User: The target is the crossover junction endodeoxyribonuclease RuvC, from the FCB group.

Target sequence: MQKESGVIILGVDPGSNITGYGLIESNGEKNILIESGVIEPCTHDPLPEKLKEIFKGLVKIIRKSHPHQFAIEQAFYSKNARSALIMGHARGVAILAAAKSNIPIGEYSPKEVKCAIVGTGNASKSQVQYMVKKLLNLKESPQPVDAADALAVALCHAQRLKHNYIMTTRVFTD

Starting binder: HSEEEKEEMLEKLYKVYDKSKKFLFKLILKKYEEILEKKEKGEDGEKIEEEVDKLVKMMQELQEVYEELVIKILQ

Predicted structure:
């Protein structure tokens, strides 16, 4: 397992002002950080320009790193309807970037991500960030927080992929 | 073993694995709280960080054993 090439997973934490991304190489339980960061459009730009920057940034990352899998957190709609709609635009652009490159897409609720990373759906942000650090064997938690959140999504997807692969061998015996 | 027996064995195995993994997560989070408490007192938590690293390694080993057993059941 460790000697073989792993699956490259791009995790995304969408947002119009800051979109987090994280790239890992995974064989399911052993995960290696490739790269993480944010795409941060100019705050004063109109929404179409912000969305263009997010799309361009994700396409550039995809072309550079050739991920096999893409994972994104499901929108959790807040009480502010305008913010929820703007978030939805950023998610749609991120999904389009992956779809345009024919990359399989996994979507996960915040609760699913927390359960996968920390073992409970009620985990705090600091607990998630700590576990991301330990699961990737890093000296420091990834910065900024949006990058750590994106890595958590990627790690969640890595666990789901391994589970599905194992269960798929059952299907082939029938 | 029949296909029904294999499916029952896999379900039981996964439940044990899932419970064990969640228990290890709980231990790690308890250690994290201890590290935060030491930092509030101006003490370093390096020994506790090493304990967490061992627990993370145990989780990886748990998954490896789980995968081996799944393969044996499916054979």
């Amino acid at each position: 397992m460790q000697k073989e090439s792993g699956v490259i997973i791009l995790g995304v934490d969408p947002g119009s002002n800051i979109t987090g991304y994280g790239l890992i190489e995974s064989n399911g339980e052993k995960n290696i950080l490739i790269e993480s960061g944010v795409i941060e459009p100019c705050t004063h730009d109109p929404l179409p320009e912000k969305l263009k920057e997010i799309f361009k940034g994700l396409v550039k990352i995809i072309r550079k790193s050739h991920p096999h899998q893409f994972a994104i957190e499901q929108a959790f709609y807040s009480k502010n309807a305008r913010s929820a709609l703007i978030m939805g635009h950023a998610r749609g652009v991120a999904i389009l970037a992956a779809a345009k490159s024919n990359i399989p897409i996994g979507e996960y609720s915040p609760k699913e991500v927390k359960c996968a990373i920390v073992g409970t759906g009620n985990a705090s942000k600091s607990q998630v960030q700590y576990m991301v650090k330990k699961l990737l064997n890093l000296k420091e938690s990834p910065q900024p927080v949006d990058a750590a959140d994106a890595l958590a999504v990627a790690l969640c997807h890595a666990q789901r992929l391994k589970h599905n692969y194992i269960m798929t061998t059952r299907v082939f015996t029938d | 073993h029949s296909e029904e027996e294999k499916e029952e064995m896999l379900e039981k195995l996964y439940k044990v694995y899932d419970k064990s993994k969640k228990f290890l997560f709980k231990l790690i989070l308890k250690k994290y709280e201890e590290i935060l408490e030491k930092k509030e007192k101006g003490e370093d938590g390096e020994k506790i960080e090493e304990e967490v690293d061992k627990l993370v390694k145990m989780m990886q080993e748990l998954q490896e054993v789980y995968e081996e057993l799944v393969i044996k059941i499916l054979q």

Reply: All structures and binding effects discussed here are computed predictions rather than measurements.

User: Is binding preserved, improved, or reduced following K30E, V52T and E64K in the binder?

Reply: Preserved, by prediction, so the starting binder remains the working design. Val52 rests against the target's Tyr130 and Lys134, and threonine adds hydrogen bonds to both. E64K removes a salt bridge to target Lys30 but also a like-charge encounter with target Glu29, effects that may cancel. Binder position 30 makes no lasting contact either way.

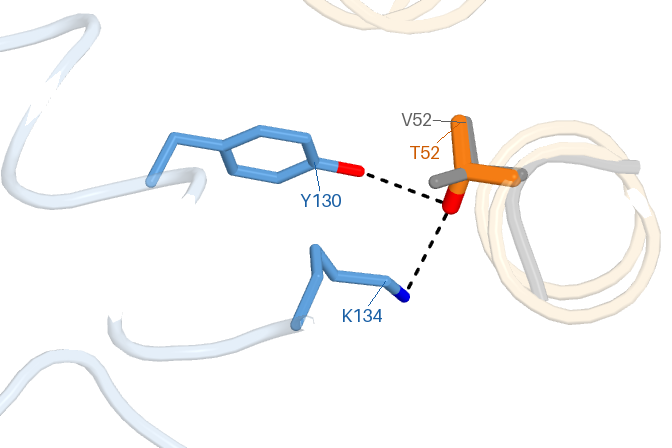
V52T beside target Tyr130 and Lys134, with the old side chain gray, the new one orange and target residues blue. Here and below, any dashes link polar atoms that lie close in one sampled model; the text follows the consensus of the predictions, so the two can differ.

User: Do I35L, Q63K and L74I help or hurt?

Reply: They hurt predicted binding and are dropped. Leu35 gains contact with target Tyr130, Lys63 trades packing on target Glu29 for a hydrogen bond to the neighboring Gly28 backbone, and Ile74 meets target Arg170 as leucine does. These contacts don't explain the decline.

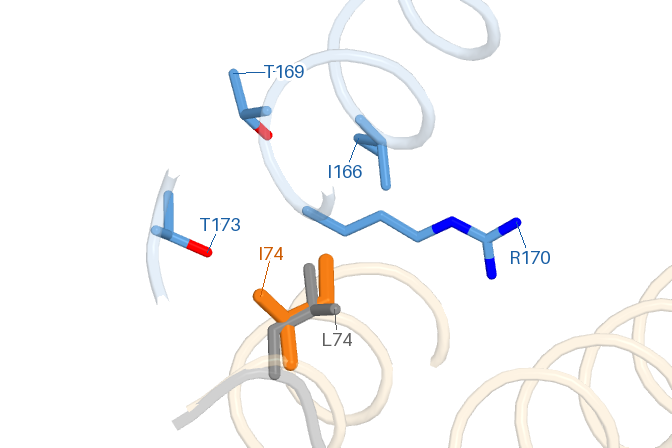
L74I near target Ile166, Thr169 and Arg170.

User: Before I order E49K, E67M and V70T, do they hurt binding?

Reply: Yes, predicted binding suffers badly, with no reliable pose, so they are discarded. In the working design, Glu49 pairs with target Lys133 and Lys134, Glu67 pairs with target Lys162, and Val70 touches target Ile166. Placing a lysine opposite two lysines is a plausible cause, though it isn't isolated.

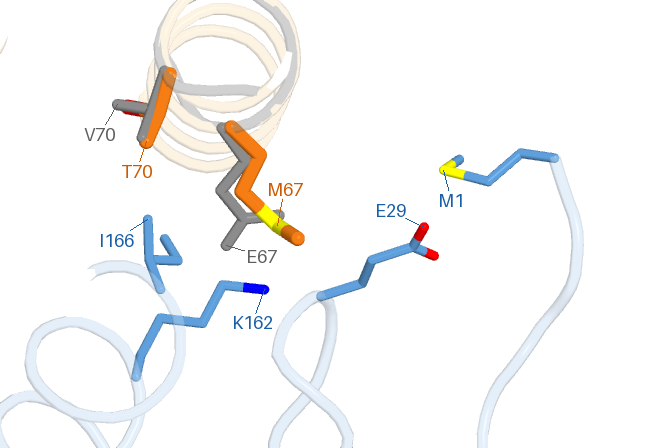
E67M and V70T near target Glu29, Lys162 and Ile166.

User: Say what Y14F, F25L and E67Y do to the interaction.

Reply: Nothing notable; the modelled interaction holds, and the working design stays. Position 14 loses contact with target His163, while Tyr67 gains it at the cost of the salt bridge to target Lys162. The smaller Leu25 still reaches target Val118 and Met131, but no longer Ile117 or Gly119.

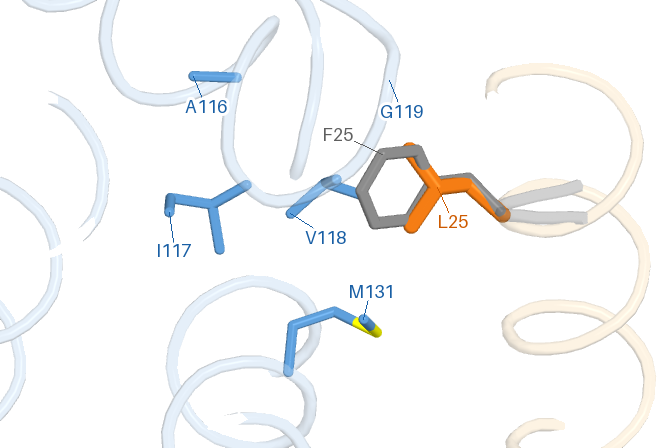
F25L beside target Ile117, Val118, Gly119 and Met131.

User: Is binding preserved, improved, or reduced following Y14G, Q60R and L74K?

Reply: Improved, in the prediction, and this becomes the working design. Lys74 keeps leucine's contact with target Arg170 and adds hydrogen bonds to the backbone of target Ile166 and Met167. Its amine probably suits the exposed carbonyls at this helix end, although credit can't be assigned to one mutation. Gly14 gives up target His163, and position 60 only grazes the target either way.

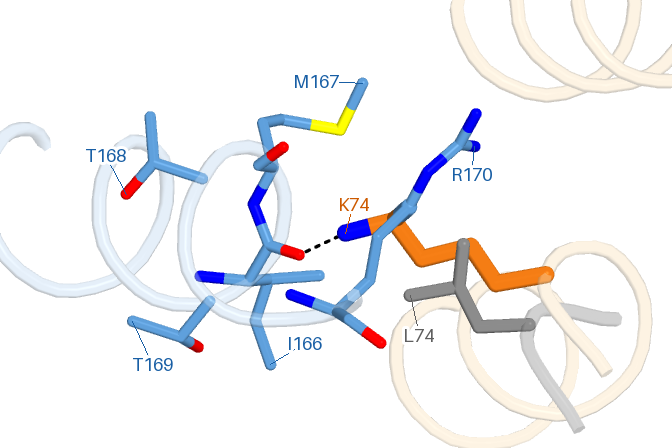
L74K beside target Ile166, Met167 and Arg170.

User: Do L10F, F25S and K74R help or hurt?

Reply: They hurt predicted binding severely and aren't kept. Phe25 covers target Ile117, Val118, Gly119 and Met131, whereas the small, polar serine reaches only Val118, likely leaving this hydrophobic patch poorly filled. Arg74 retains just one of lysine's two backbone partners, target Met167, against which Phe10 now also rests.

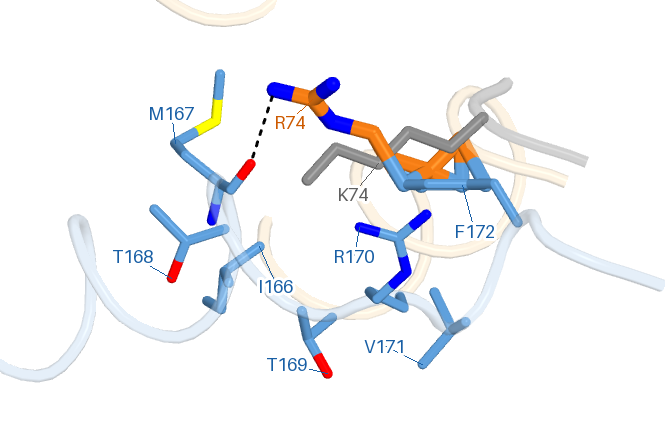
K74R near target Ile166, Met167, Arg170 and Phe172.

User: Before E7Q, F25L and L29M go on the order sheet, do they hurt binding?

Reply: No, they are predicted to help, and all three join the working design. Leu25 holds target Val118 and Gly119 but lets go of Ile117 and Met131. Met29 keeps leucine's contacts with target Val118 and Gln127 and adds Met131. F25L also appears in an earlier neutral variant, so the flexible methionine may be complementing it here. Position 7 has no stable contact before or after.

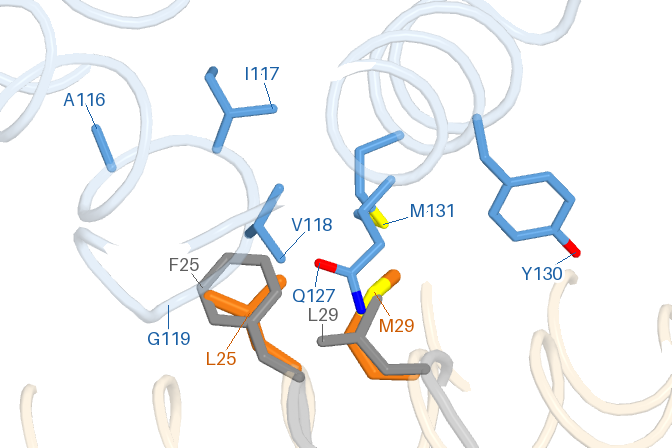
F25L and L29M beside target Val118, Gly119, Gln127 and Met131.

User: Say what I28M, V52Y and K74W do to the interaction.

Reply: They loosen the modelled interaction drastically, leaving no trustworthy pose, and are dropped. Ile28 and Val52 normally sit against the target helix carrying Tyr130, Met131 and Lys134, where longer or bulkier residues may not fit. Tryptophan also lacks the amine that Lys74 offers the target backbone.

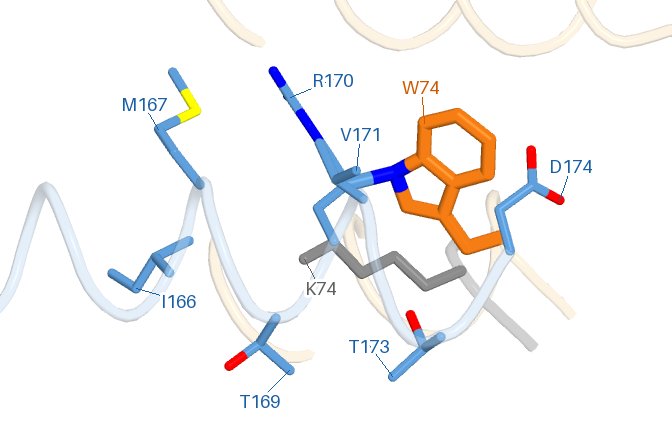
K74W near target Ile166, Thr169 and Val171.

User: Is binding preserved, improved, or reduced following K21E, E49Q and K74F?

Reply: Greatly reduced, by prediction, so the working design stands. The variant can't be placed confidently, leaving only the old contacts as clues. Lys21 hydrogen-bonds to target Gln159, Glu49 pairs with two target lysines, and Lys74 bonds to the target backbone. Neutral glutamine can't form salt bridges and a phenyl ring can't replace an amine, so several polar anchors probably go together.

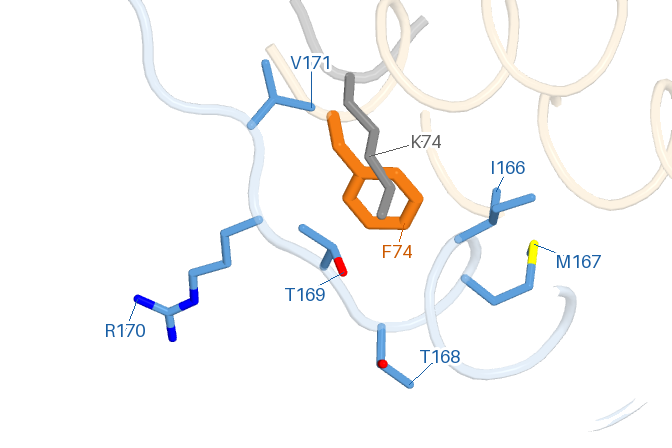
K74F, overlaid on the working design's pose, near target Ile166, Thr169 and Val171.

User: Do D53S, V56R and E67R help or hurt?

Reply: They hurt computed binding heavily and are set aside. No dependable pose emerges, but charge is a likely reason. The acids pairing with target Lys134 and Lys162 both disappear, and an arginine arrives near each of those positive residues.

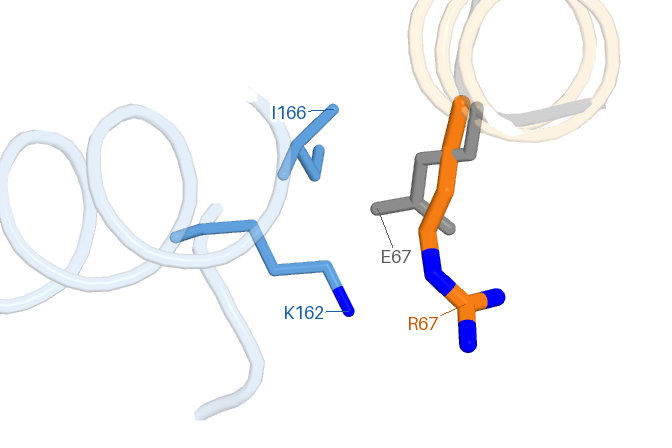
E67R, overlaid on the working design's pose, near target Lys162 and Ile166.

User: Before I order Y32Q, I35F and E49R, do they hurt binding?

Reply: Yes, predicted binding falls sharply and the pose is uncertain, so none is kept. Tyr32 lies across target Ser126, Gln127 and Tyr130, a surface glutamine may cover poorly, while Ile35 only brushes that tyrosine. Arg49 would bring positive charge toward target Lys133 and Lys134, echoing the earlier losses in variants lacking Glu49.

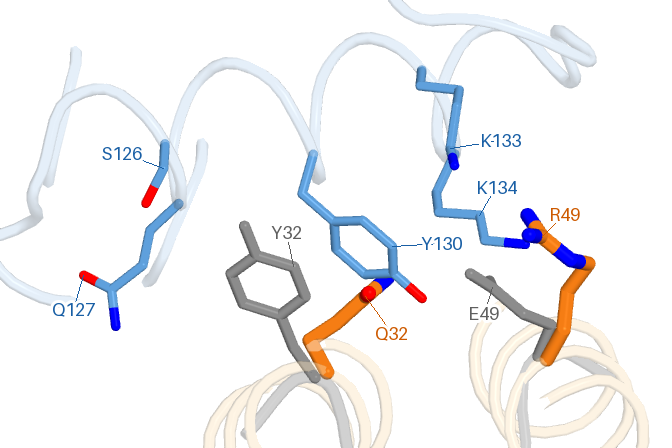
Y32Q and E49R, overlaid on the working design's pose, near target Gln127, Tyr130, Lys133 and Lys134.

User: Say what K21R, V70A and I71D do to the interaction.

Reply: They tighten the predicted interaction, giving a new working design. Arg21 keeps lysine's hydrogen bond to target Gln159 and adds both a salt bridge to target Glu29 and a bond to the target's Ala116 backbone, as its broad guanidinium group allows. Ala70 still touches target Ile166, and Asp71 replaces a glancing contact with a hydrogen bond to target Tyr165.

Elsewhere, Gln7 now bonds to the backbone of target Met167 and Thr169, Glu49 loses target Lys133, and Lys74 shifts to the backbone of target Tyr165 and Thr168. The new polar contacts plausibly explain the gain, but no mutation is tested alone.

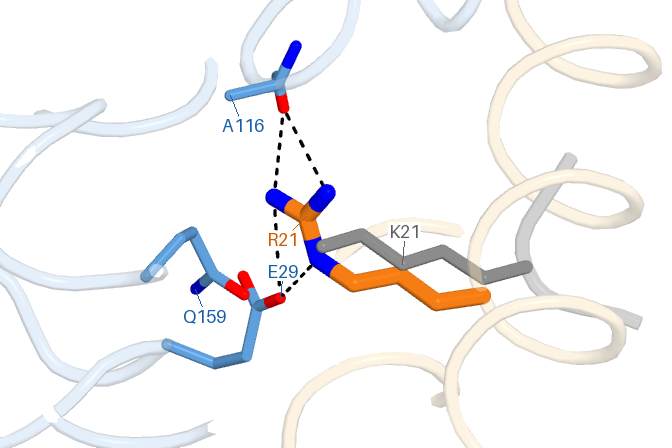
K21R beside target Glu29, Ala116 and Gln159.

User: Is binding preserved, improved, or reduced following Y17F, Q63L and E67I?

Reply: Preserved, as modelled, and the working design is unchanged. Phe17 meets target Ile166 just as tyrosine does. Leu63 forfeits hydrogen bonds to the backbone of target Asn27 and Glu29, and Ile67 exchanges the salt bridge to target Lys162 for contact with target Tyr165 and Ile166. Arg21 and Glu64 of the binder lose salt bridges too, so the new hydrophobic packing may be compensating.

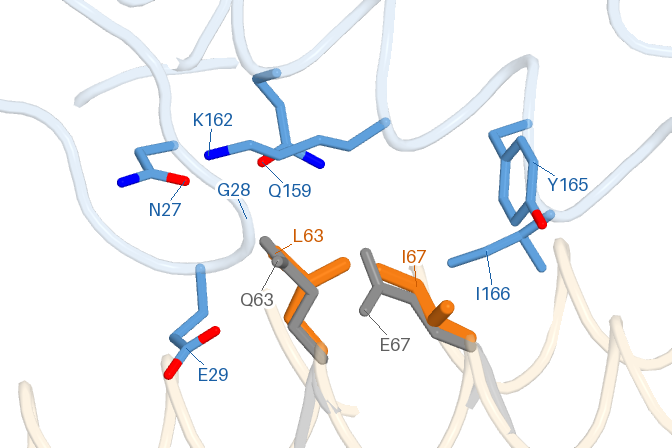
Q63L and E67I near target Glu29, Lys162, Tyr165 and Ile166.

User: Do E46A, Q63L and Y66S help or hurt?

Reply: Neither, in the prediction, so they aren't adopted. Position 46 has no consistent target partner. Leu63 again loses the backbone bonds but still lies against target Gly28, Glu29 and Lys162, and Ser66 settles onto target Ile166, which tyrosine only skims. Glu64's salt bridge to target Lys30 is lost again, suggesting it is dispensable.

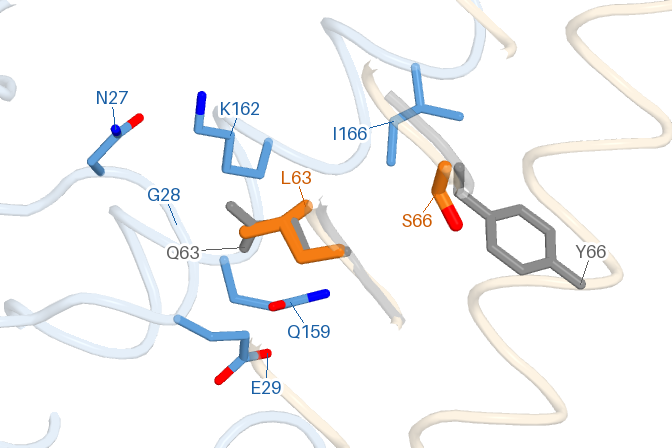
Q63L and Y66S near target Gly28, Glu29, Lys162 and Ile166.

User: Before I put D18M, M59L and Q63L on the order sheet, do they hurt binding?

Reply: No, they are computed to be essentially neutral, and the working design stays. Met18 replaces a hydrogen bond to target His163 with packing, Leu59 withdraws from target Glu29, and Leu63 retains only target Gly28 and Lys162. A new hydrogen bond from Tyr17 to target Gln159 may offset some of the losses.

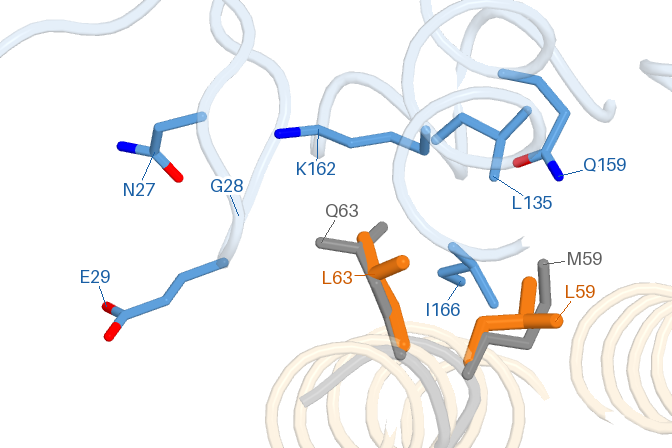
Q63L and M59L near target Gly28, Glu29, Leu135 and Lys162.

User: Say what L10M, Y17G and K74I do to the interaction.

Reply: They loosen the predicted interaction and are dropped. Gly17 has no ring to lay on target Ile166, and Ile74 loses lysine's backbone bonds. Position 10 moves from target Met167, Thr168 and Thr169 to Ile166, while Gln7 of the binder loses its backbone bonds too. Together these probably weaken the hold on the target's C-terminal region.

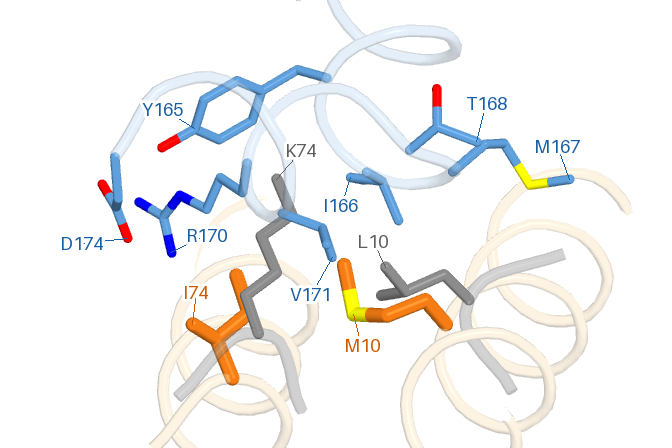
L10M and K74I near target Tyr165, Ile166, Met167 and Thr168.

User: Is binding preserved, improved, or reduced following E3A, M59L and D71E?

Reply: Preserved, by prediction, so they aren't carried forward. Ala3 gives up only a marginal contact with target Thr169. The other two mutations are conservative: Leu59 still touches target Glu29, and Glu71 keeps the hydrogen bond to target Tyr165.

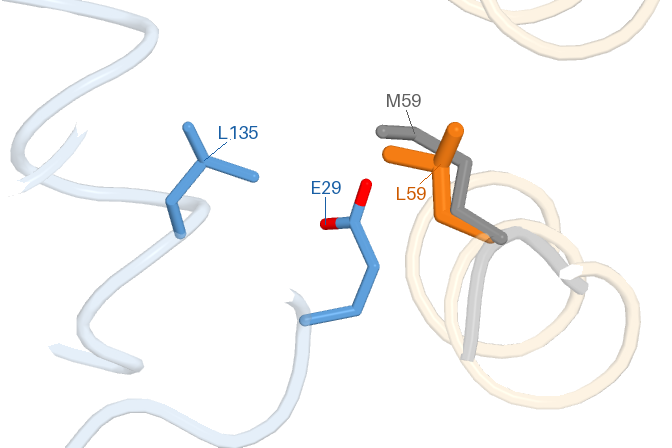
M59L beside target Glu29 and Leu135.

User: Which design comes out best, and what does this target want from a binder?

Reply: The best carries E7Q, Y14G, K21R, F25L, L29M, Q60R, V70A, I71D and L74K. It is predicted to bind far better than the starting binder, with a confidently modelled interface.

Its sequence: HSEEEKQEMLEKLGKVYDKSRKFLLKLIMKKYEEILEKKEKGEDGEKIEEEVDKLVKMMRELQEVYEELADKIKQ

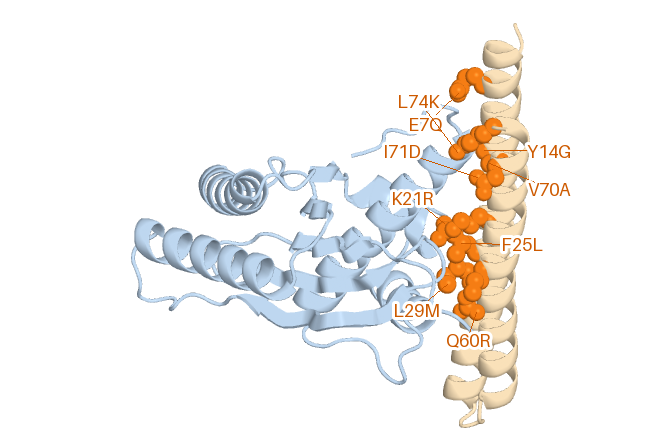
The whole final complex, with the target pale blue, the binder pale orange and side chains that differ from the start as orange spheres.

The predictions favor hydrophobic binder residues at 25, 28 and 29 over target Val118 and Met131, with Tyr32 and a compact residue at 52 against target Tyr130. They favor acids at 49 and 53 facing target Lys134, and arginine at 21 linking target Glu29, Ala116 and Gln159. Around the end of the target's last helix, they favor packing from Leu10 and Tyr17, plus hydrogen bonds from Gln7, an acid at 71 and Lys74. Binder positions 63 and 67 are more permissive, accepting leucine and isoleucine respectively.

They argue against replacing Glu49 or Lys74, adding positive charge at 56 and 67, putting a small polar residue at 25, or crowding position 52. Since every variant combines mutations, these preferences for individual positions remain inferences.